We began with a nanobody of 126 residues, modelled against a PCC domain-containing protein from Glycomycetaceae. It sat with its CDR2 along the edge of a target strand, while CDR3 reached in from the side.

The target sequence: MSLDRHRRNDMLALEIRDAELLTELAEQLKEKGIDRAALSVIGGVDSFTIITMSALSAEDRNEYAYDQPAELTGTGELVDGELHVHVSCGLEGGKARVGHLKEAHVRTWFAKVHVTPL

The starting nanobody: QVQLVESGGGLVQAGGSLRLSCAASGRTSSVNAVGWFRQAPGKEREIVGAILFAERVYYYADSVRGRVTISRDYAQNTVYLQMNSLKPEDTAVYYCAALQSSEVDTMIKQGEYAYWGQGTQVTVSS

Predicted structure:
């Protein structure tokens, strides 16, 4: 009976290199048979795209693509195979751009994702 | 004072491509972004996309996302709008405009743009 097997906070650490972060993360999670998890992300990305809500309406969203490197941190979830990640991207001079992550390209450095299966 | 001149408009068949150019002259050091807008007959002018130079951030309206790309040639002070997979609905006068603000949220606000070009006609035939 698999439910009485003790799942002692077994975190996984996944590494992403030379790839689009969300696409590669989804592939690695699928390969490991994980379809529900909590996620924590840390990495260096060469570019990223975030989505933010309009100040006038939460239903209106704006997508901004940043062609510059960033120190990315994020938290997210995997639910039924779908990734949802919110990020803070640290830019030159210590500015931050934050939002719902649409994509991020990892080329120069790498990203680590700590995965807590649920 | 900044002057903007659009070029590259014309007649194109649906499914085709065009590249518009926005050449800037004058006190261009005060320009922090260029936005592309369009106005179809009987419609309000709407944003197509924009680039904020220093942060290298791009915006594209939902109606054109995936079909347009903005790029910049620093040496010629020119911003381009590459339009692919054109539809009859893309028929409009296209304007480029210059923004002096450096705030990301202002790049989508038509009223924040200080300088405007004369416009170039794009006509997409079925």
């Amino acid at each position: 009976m698999s439910l009485d097997r003790h799942r002692r906070n077994d975190m996984l650490a996944l590494e992403i290199r030379d790839a689009e972060l969300l696409t590669e993360l989804a592939e690695q999670l699928k390969e490991k048979g994980i379809d529900r998890a909590a996620l924590s992300v840390i990495g260096g990305v060469d570019s990223f795209t975030i989505i933010t809500m309009s100040a006038l309406s939460a239903e209106d969203r704006n997508e901004y693509a940043y062609d510059q490197p960033a120190e990315l941190t994020g938290t997210g979830e995997l639910v039924d195979g779908e990734l949802h990640v919110h990020v803070s991207c640290g830019l030159e001079g210590g500015k931050a751009r934050v939002g719902h992550l649409k994509e991020a390209h990892v080329r120069t450095w790498f990203a680590k994702v700590h995965v807590t299966p649920l | 004072q900044v002057q903007l001149v659009e070029s590259g408009g014309g007649l194109v068949q649906a499914g085709g491509s065009l590249r518009l150019s926005c050449a800037a002259s004058g006190r261009t050091s005060s320009v922090n972004a260029v936005g592309w807008f369009r106005q179809a007959p009987g419609k309000e002018r709407e944003i197509v996309g924009a680039i904020l130079f220093a942060e290298r951030v791009y915006y594209y309206a939902d109606s054109v996302r995936g079909r347009v790309t903005i790029s910049r040639d620093y040496a010629q002070n020119t911003v381009y709008l590459q339009m692919n997979s054109l539809k009859p609905e893309d028929t409009a006068v296209y304007y480029c405009a210059a923004l002096q603000s450096s705030e990301v949220d202002t790049m989508i606000k038509q009223g924040e743009y200080a300088y405007w070009g004369q416009g170039t006609q794009v006509t997409v035939s079925s």

Residues are numbered sequentially along each chain, rather than by an antibody scheme. Every structure here was computed, and every gain, loss or lack of change is an estimate, not a measurement.

In the starting model, the binder's Arg56 and Tyr58 paired backbone to backbone with the target's Asp67 and Ala65, and Arg56 also formed a salt bridge with Asp67. The target's Tyr64 gathered the binder's Val57, Tyr59, Val104 and Met107 around it. Further salt bridges joined binder Glu55 to target Arg97, and binder Arg65 to target Glu63. A script then chose replacements in the binder, and each round was compared with the best design so far, which we will call the reference.

The opening round combined Y58K in CDR2 with I108V in CDR3, and the pair was predicted to improve binding. Lys58 kept the backbone hydrogen bond to the target's Ala65, and Val108, like the isoleucine before it, only grazed the target. The larger differences lay elsewhere. Binder Tyr59 gained a hydrogen bond to target Asn62, and binder Tyr60 paired its backbone with target Glu63, although the salt bridges of binder Glu55 and Arg65 and the packing of Met107 were lost. The longer strand pairing may explain the gain, but neither replacement can be credited alone. Both were carried forward in the new reference.

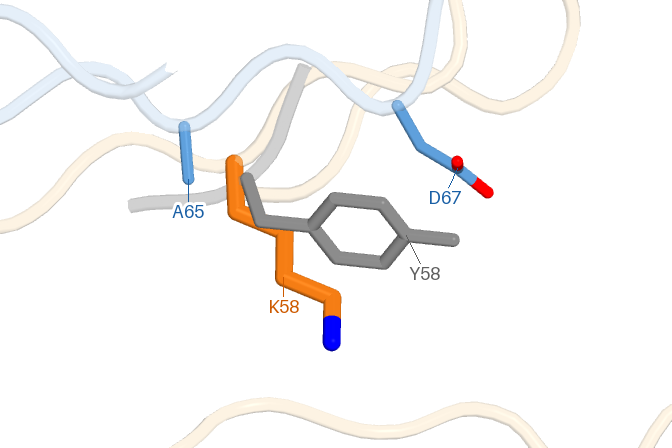
Y58K near the target's Ala65 and Asp67, with the old side chain in gray, the new one in orange and target residues in blue. The close-ups each come from a single predicted structure, whose polar contacts are dashed; the text counts only contacts that most of the models share.

Next came Y59N in CDR2, which was expected to hurt badly. The tyrosine had lain against the target's Asn62 and Tyr64 and hydrogen-bonded to Asn62. Asparagine gave all that up for a hydrogen bond to the backbone of target Glu63, and the neighbouring binder Tyr60 lost its own pairing with that residue. A small polar side chain probably could not cover this surface, so Tyr59 stayed.

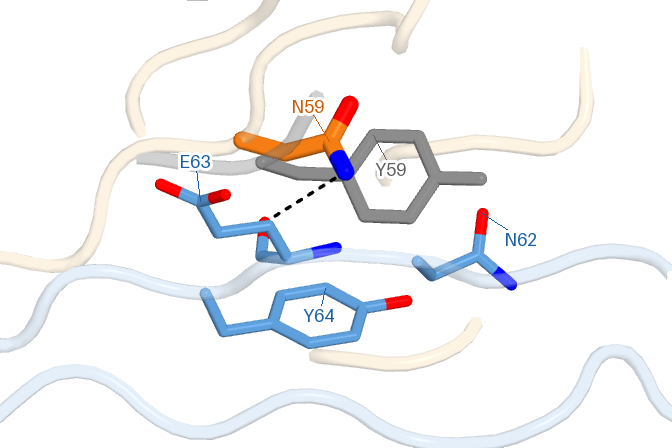
Y59N beside the target's Asn62, Glu63 and Tyr64.

Round three tried Y59G, and predicted binding was severely impaired. The model could no longer place the nanobody with confidence, so there were no new contacts to read. Glycine has no side chain to lay against the target's Asn62 and Tyr64, and it makes a strand more flexible. Either could have contributed.

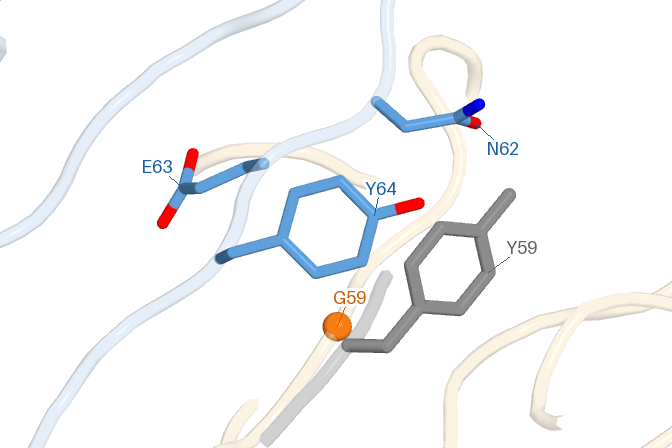
Y59G with target residues Asn62, Glu63 and Tyr64.

With R56M, also in CDR2, the prediction was a large loss of binding. The arginine had held the target's Asp67 through backbone hydrogen bonds, packing and a salt bridge. Methionine offers similar length without the charge, and it yielded no reliable arrangement of the complex. That suggested a long side chain was not enough opposite this aspartate.

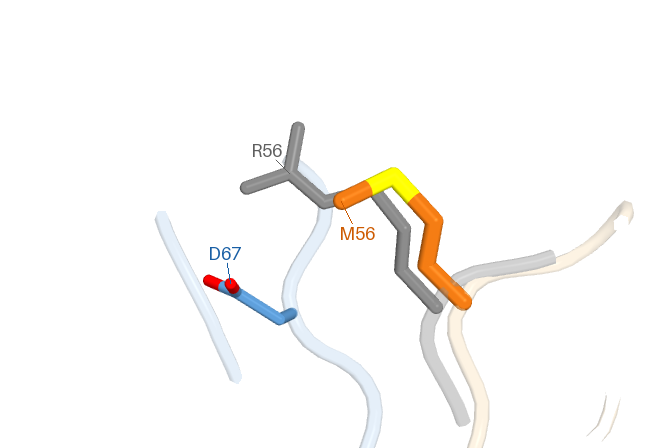
R56M and the target's Asp67.

One position along, V57A was expected to hurt a great deal. In the reference, the valine rested against the ring of the target's Tyr66, and with alanine the placement of the binder became uncertain. Valine supplies a compact hydrophobic surface and favors strand geometry, and trimming it presumably weakened both. The reference kept Val57.

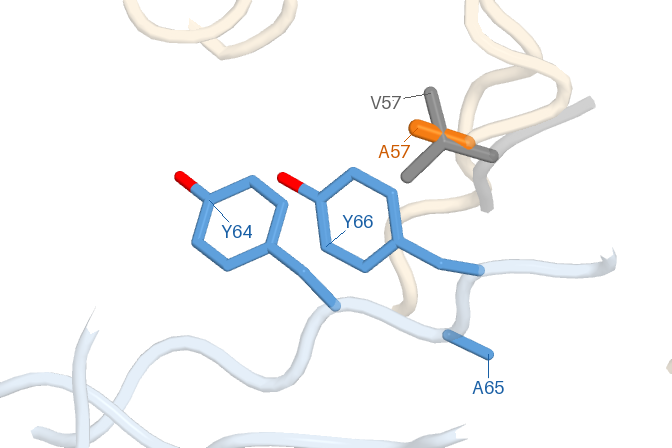
V57A alongside the target's Tyr64, Ala65 and Tyr66.

Round six made the replacement R56S, which was predicted to impair binding sharply. Serine can form hydrogen bonds, but it has neither arginine's reach nor its charge, and again no dependable binding geometry emerged. Methionine and serine both lack a positive charge, which pointed to the salt bridge with the target's Asp67 as an anchor.

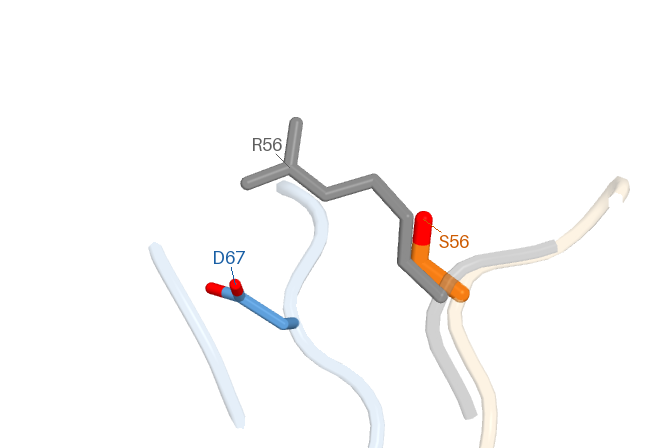
R56S opposite the target's Asp67.

Then came Y59L, and this replacement was expected to help. Leucine gave up the tyrosine's hydrogen bond to the target's Asn62 but still packed against Asn62 and Tyr64. Meanwhile, binder Arg65 left its contacts with target Ile51 and Arg61 and recovered its salt bridge with Glu63. Apparently the packing at position 59 mattered more than the hydrogen bond, and the smaller side chain may have let the nearby framework settle differently. The design with Leu59 became the reference.

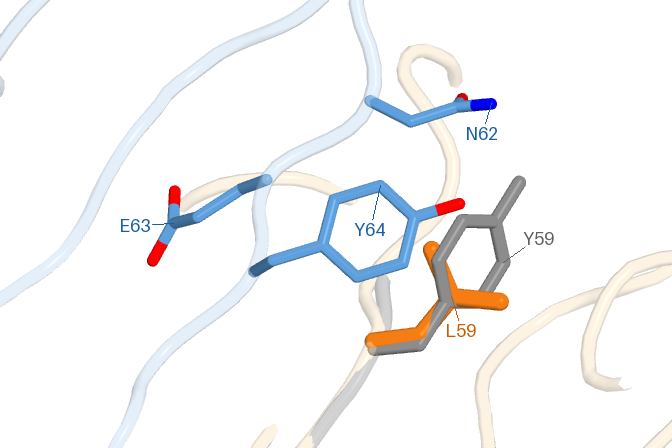
Y59L among the target's Asn62, Glu63 and Tyr64.

Round eight paired K58S with L59Y, and together they were predicted to impair binding. Ser58 preserved the backbone bond to the target's Ala65. Tyr59 regained its hydrogen bond to target Asn62, but the salt bridge between binder Arg65 and target Glu63 disappeared. This looked like the previous round in reverse, though the serine's share could not be separated out. Neither replacement was kept.

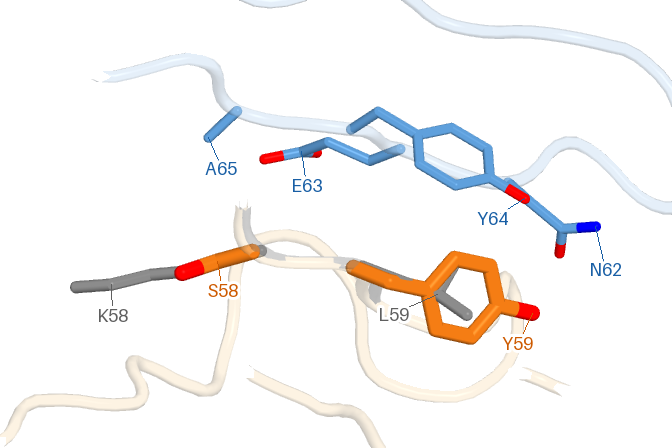
K58S and L59Y with the target's Asn62, Glu63, Tyr64 and Ala65.

Over in CDR3, V104L was expected to hurt. Like valine, leucine packed on the target's Tyr64, and it also reached Arg97, while binder Glu55 lost a salt bridge that it made with target Lys95 in the reference. The added contact put a hydrocarbon side chain next to a positive charge that it could not complement, which may be why it did not pay.

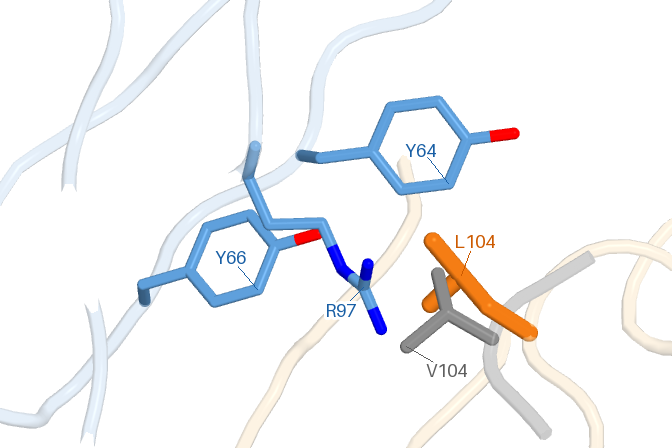
V104L near the target's Tyr64, Tyr66 and Arg97.

Round ten exchanged one isomer for another with L59I, and the predicted damage to binding was large. Isoleucine touched the same target residues, Asn62 and Tyr64, so its own contacts did not explain the result. Elsewhere, binder Tyr60 stopped packing on target Glu63, and binder Glu55 lost its salt bridge to target Lys95. Isoleucine branches closer to the backbone than leucine or tyrosine, and that shape may have disturbed the fit of the strand.

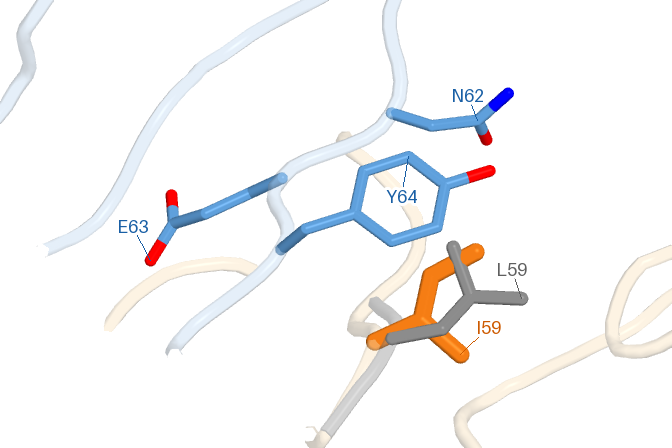
L59I next to the target's Asn62, Glu63 and Tyr64.

The next replacement, V104D, was predicted to improve binding. Where valine had packed on the target's Tyr64, aspartate packed on Tyr66, hydrogen-bonded to it and formed a salt bridge with Arg97. Binder Glu55 lost its bridge to target Lys95, and binder Val57 lost contact with target Tyr64, but the new polar interactions seemed to outweigh that. A carboxylate is a natural partner for an arginine beside a tyrosine hydroxyl. Asp104 joined the reference.

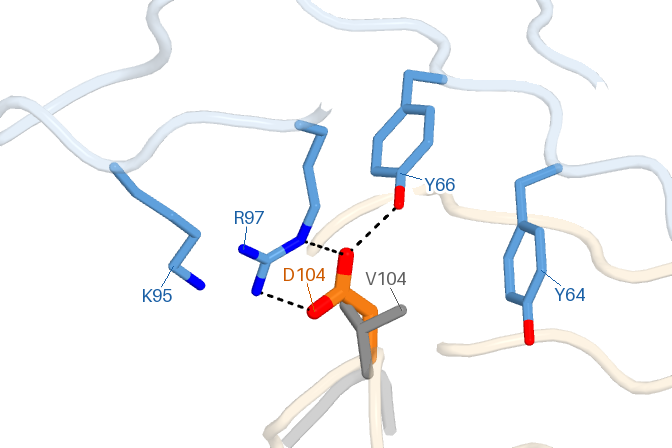
V104D with the target's Tyr64, Tyr66, Lys95 and Arg97.

Round twelve brought E55Y and L59K together, a combination expected to hurt severely. Glu55 had made a backbone hydrogen bond to the target's Gln68, and Leu59 had covered target Asn62 and Tyr64. With both replaced, the model found no convincing way to seat the binder. Putting a charge on the packing surface at position 59 was a plausible cause, but the tyrosine at 55 could also have been responsible.

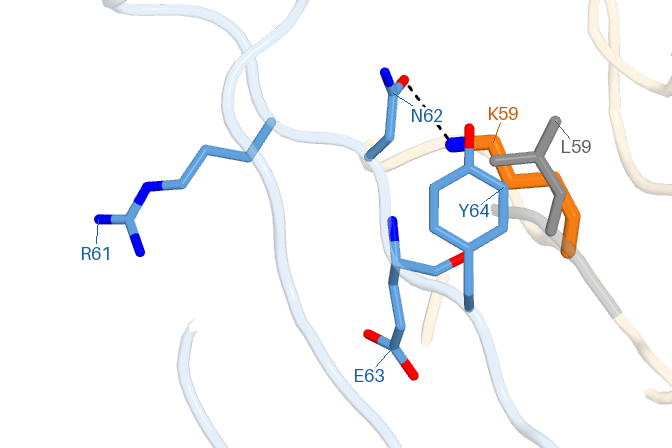
L59K beside the target's Arg61, Asn62, Glu63 and Tyr64.

Lengthening the CDR3 acid with D104E was predicted to impair binding. Glutamate kept the hydrogen bond to the target's Tyr66 and the salt bridge with Arg97, and even added packing on Arg97. Farther away, however, binder Arg65 lost its bridge to target Glu63. The local contacts gave no clear reason for the decline, though the extra methylene may have nudged the whole binder. Aspartate remained.

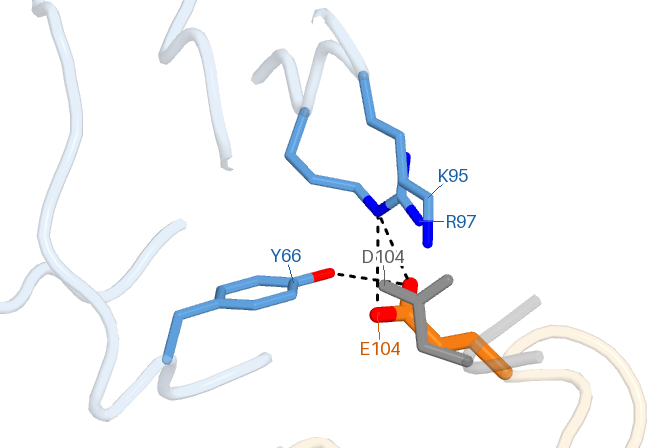
D104E near the target's Tyr66, Lys95 and Arg97.

Round fourteen tested L59Y by itself, and it was expected to hurt. The hydrogen bond to the target's Asn62 returned, but binder Arg65 again lost target Glu63 and now sat close to the like-charged target Arg61. Binder Asp104 also stopped packing on target Tyr66. So tyrosine was less favored than leucine even without the serine of round eight, seemingly because of its effects on the surrounding contacts.

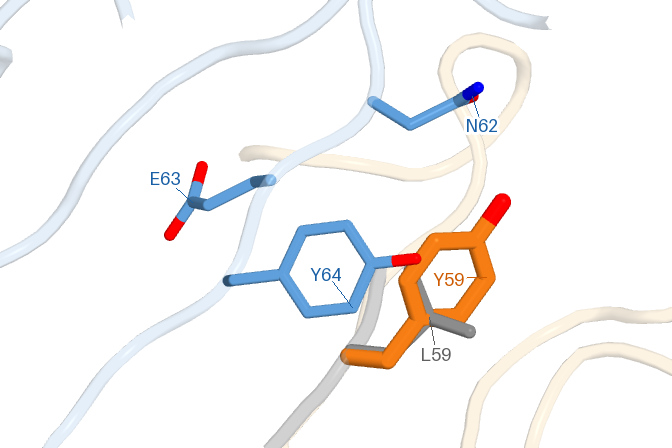
L59Y against the target's Asn62, Glu63 and Tyr64.

For V57L, the prediction was heavily impaired binding. Leucine reached the target's Tyr64 as well as Tyr66, but binder Asp104 lost its packing on Tyr66. The larger side chain may have crowded the place where CDR2 and CDR3 meet the target. Taken with the alanine result, this suggested a site closely matched to valine's size and shape.

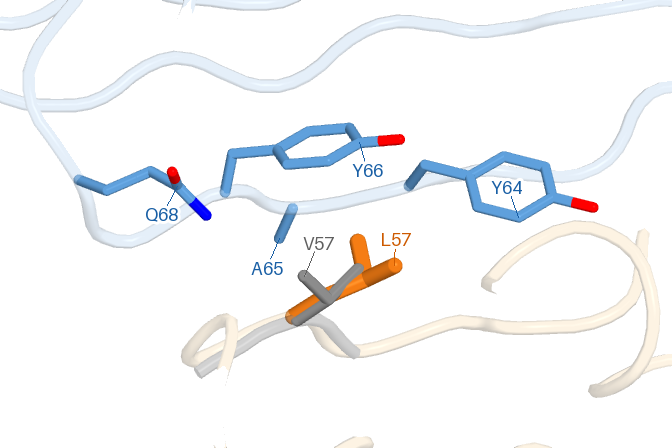
V57L with the target's Tyr64, Ala65, Tyr66 and Gln68.

The best design overall was therefore the reference from round eleven, carrying Y58K, Y59L, V104D and I108V. Its interface was modelled with confidence, and its predicted binding was far better than that of the starting nanobody.

Its sequence: QVQLVESGGGLVQAGGSLRLSCAASGRTSSVNAVGWFRQAPGKEREIVGAILFAERVKLYADSVRGRVTISRDYAQNTVYLQMNSLKPEDTAVYYCAALQSSEDDTMVKQGEYAYWGQGTQVTVSS

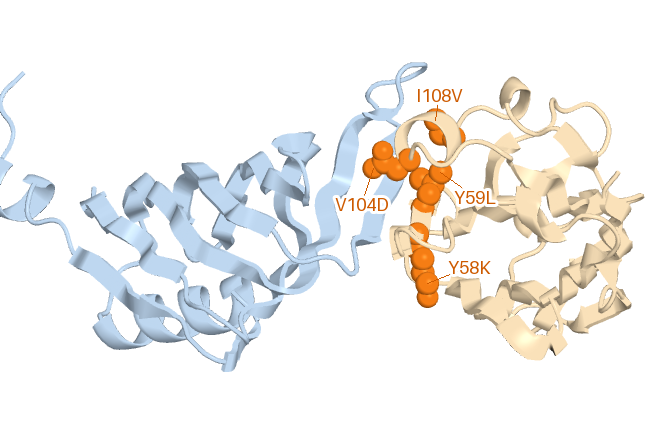
The whole final complex, with the target in pale blue, the binder in pale orange and the side chains that differ from the start as orange spheres.

So what did this target want? The predictions favored a binder that paired with its exposed strand, with the backbones of binder positions 56, 58 and 60 meeting target Asp67, Ala65 and Glu63. Along that strand they favored arginine at 56 for the target's Asp67, a compact valine at 57 for its Tyr66, and leucine at 59 for its Asn62 and Tyr64. Position 58 kept its backbone bond with every side chain tried, though it was never changed alone. On the flanks, they favored a short acid at binder position 104, facing target Tyr66 and Arg97, and often an intact salt bridge from binder Arg65 to target Glu63.

The predictions argued against removing the charge at 56, shrinking or enlarging 57, putting a small or beta-branched residue at 59, and using leucine or the longer acid at 104. Above all, they favored side chains that fitted without disturbing their neighbours, since an added contact often came at the expense of another.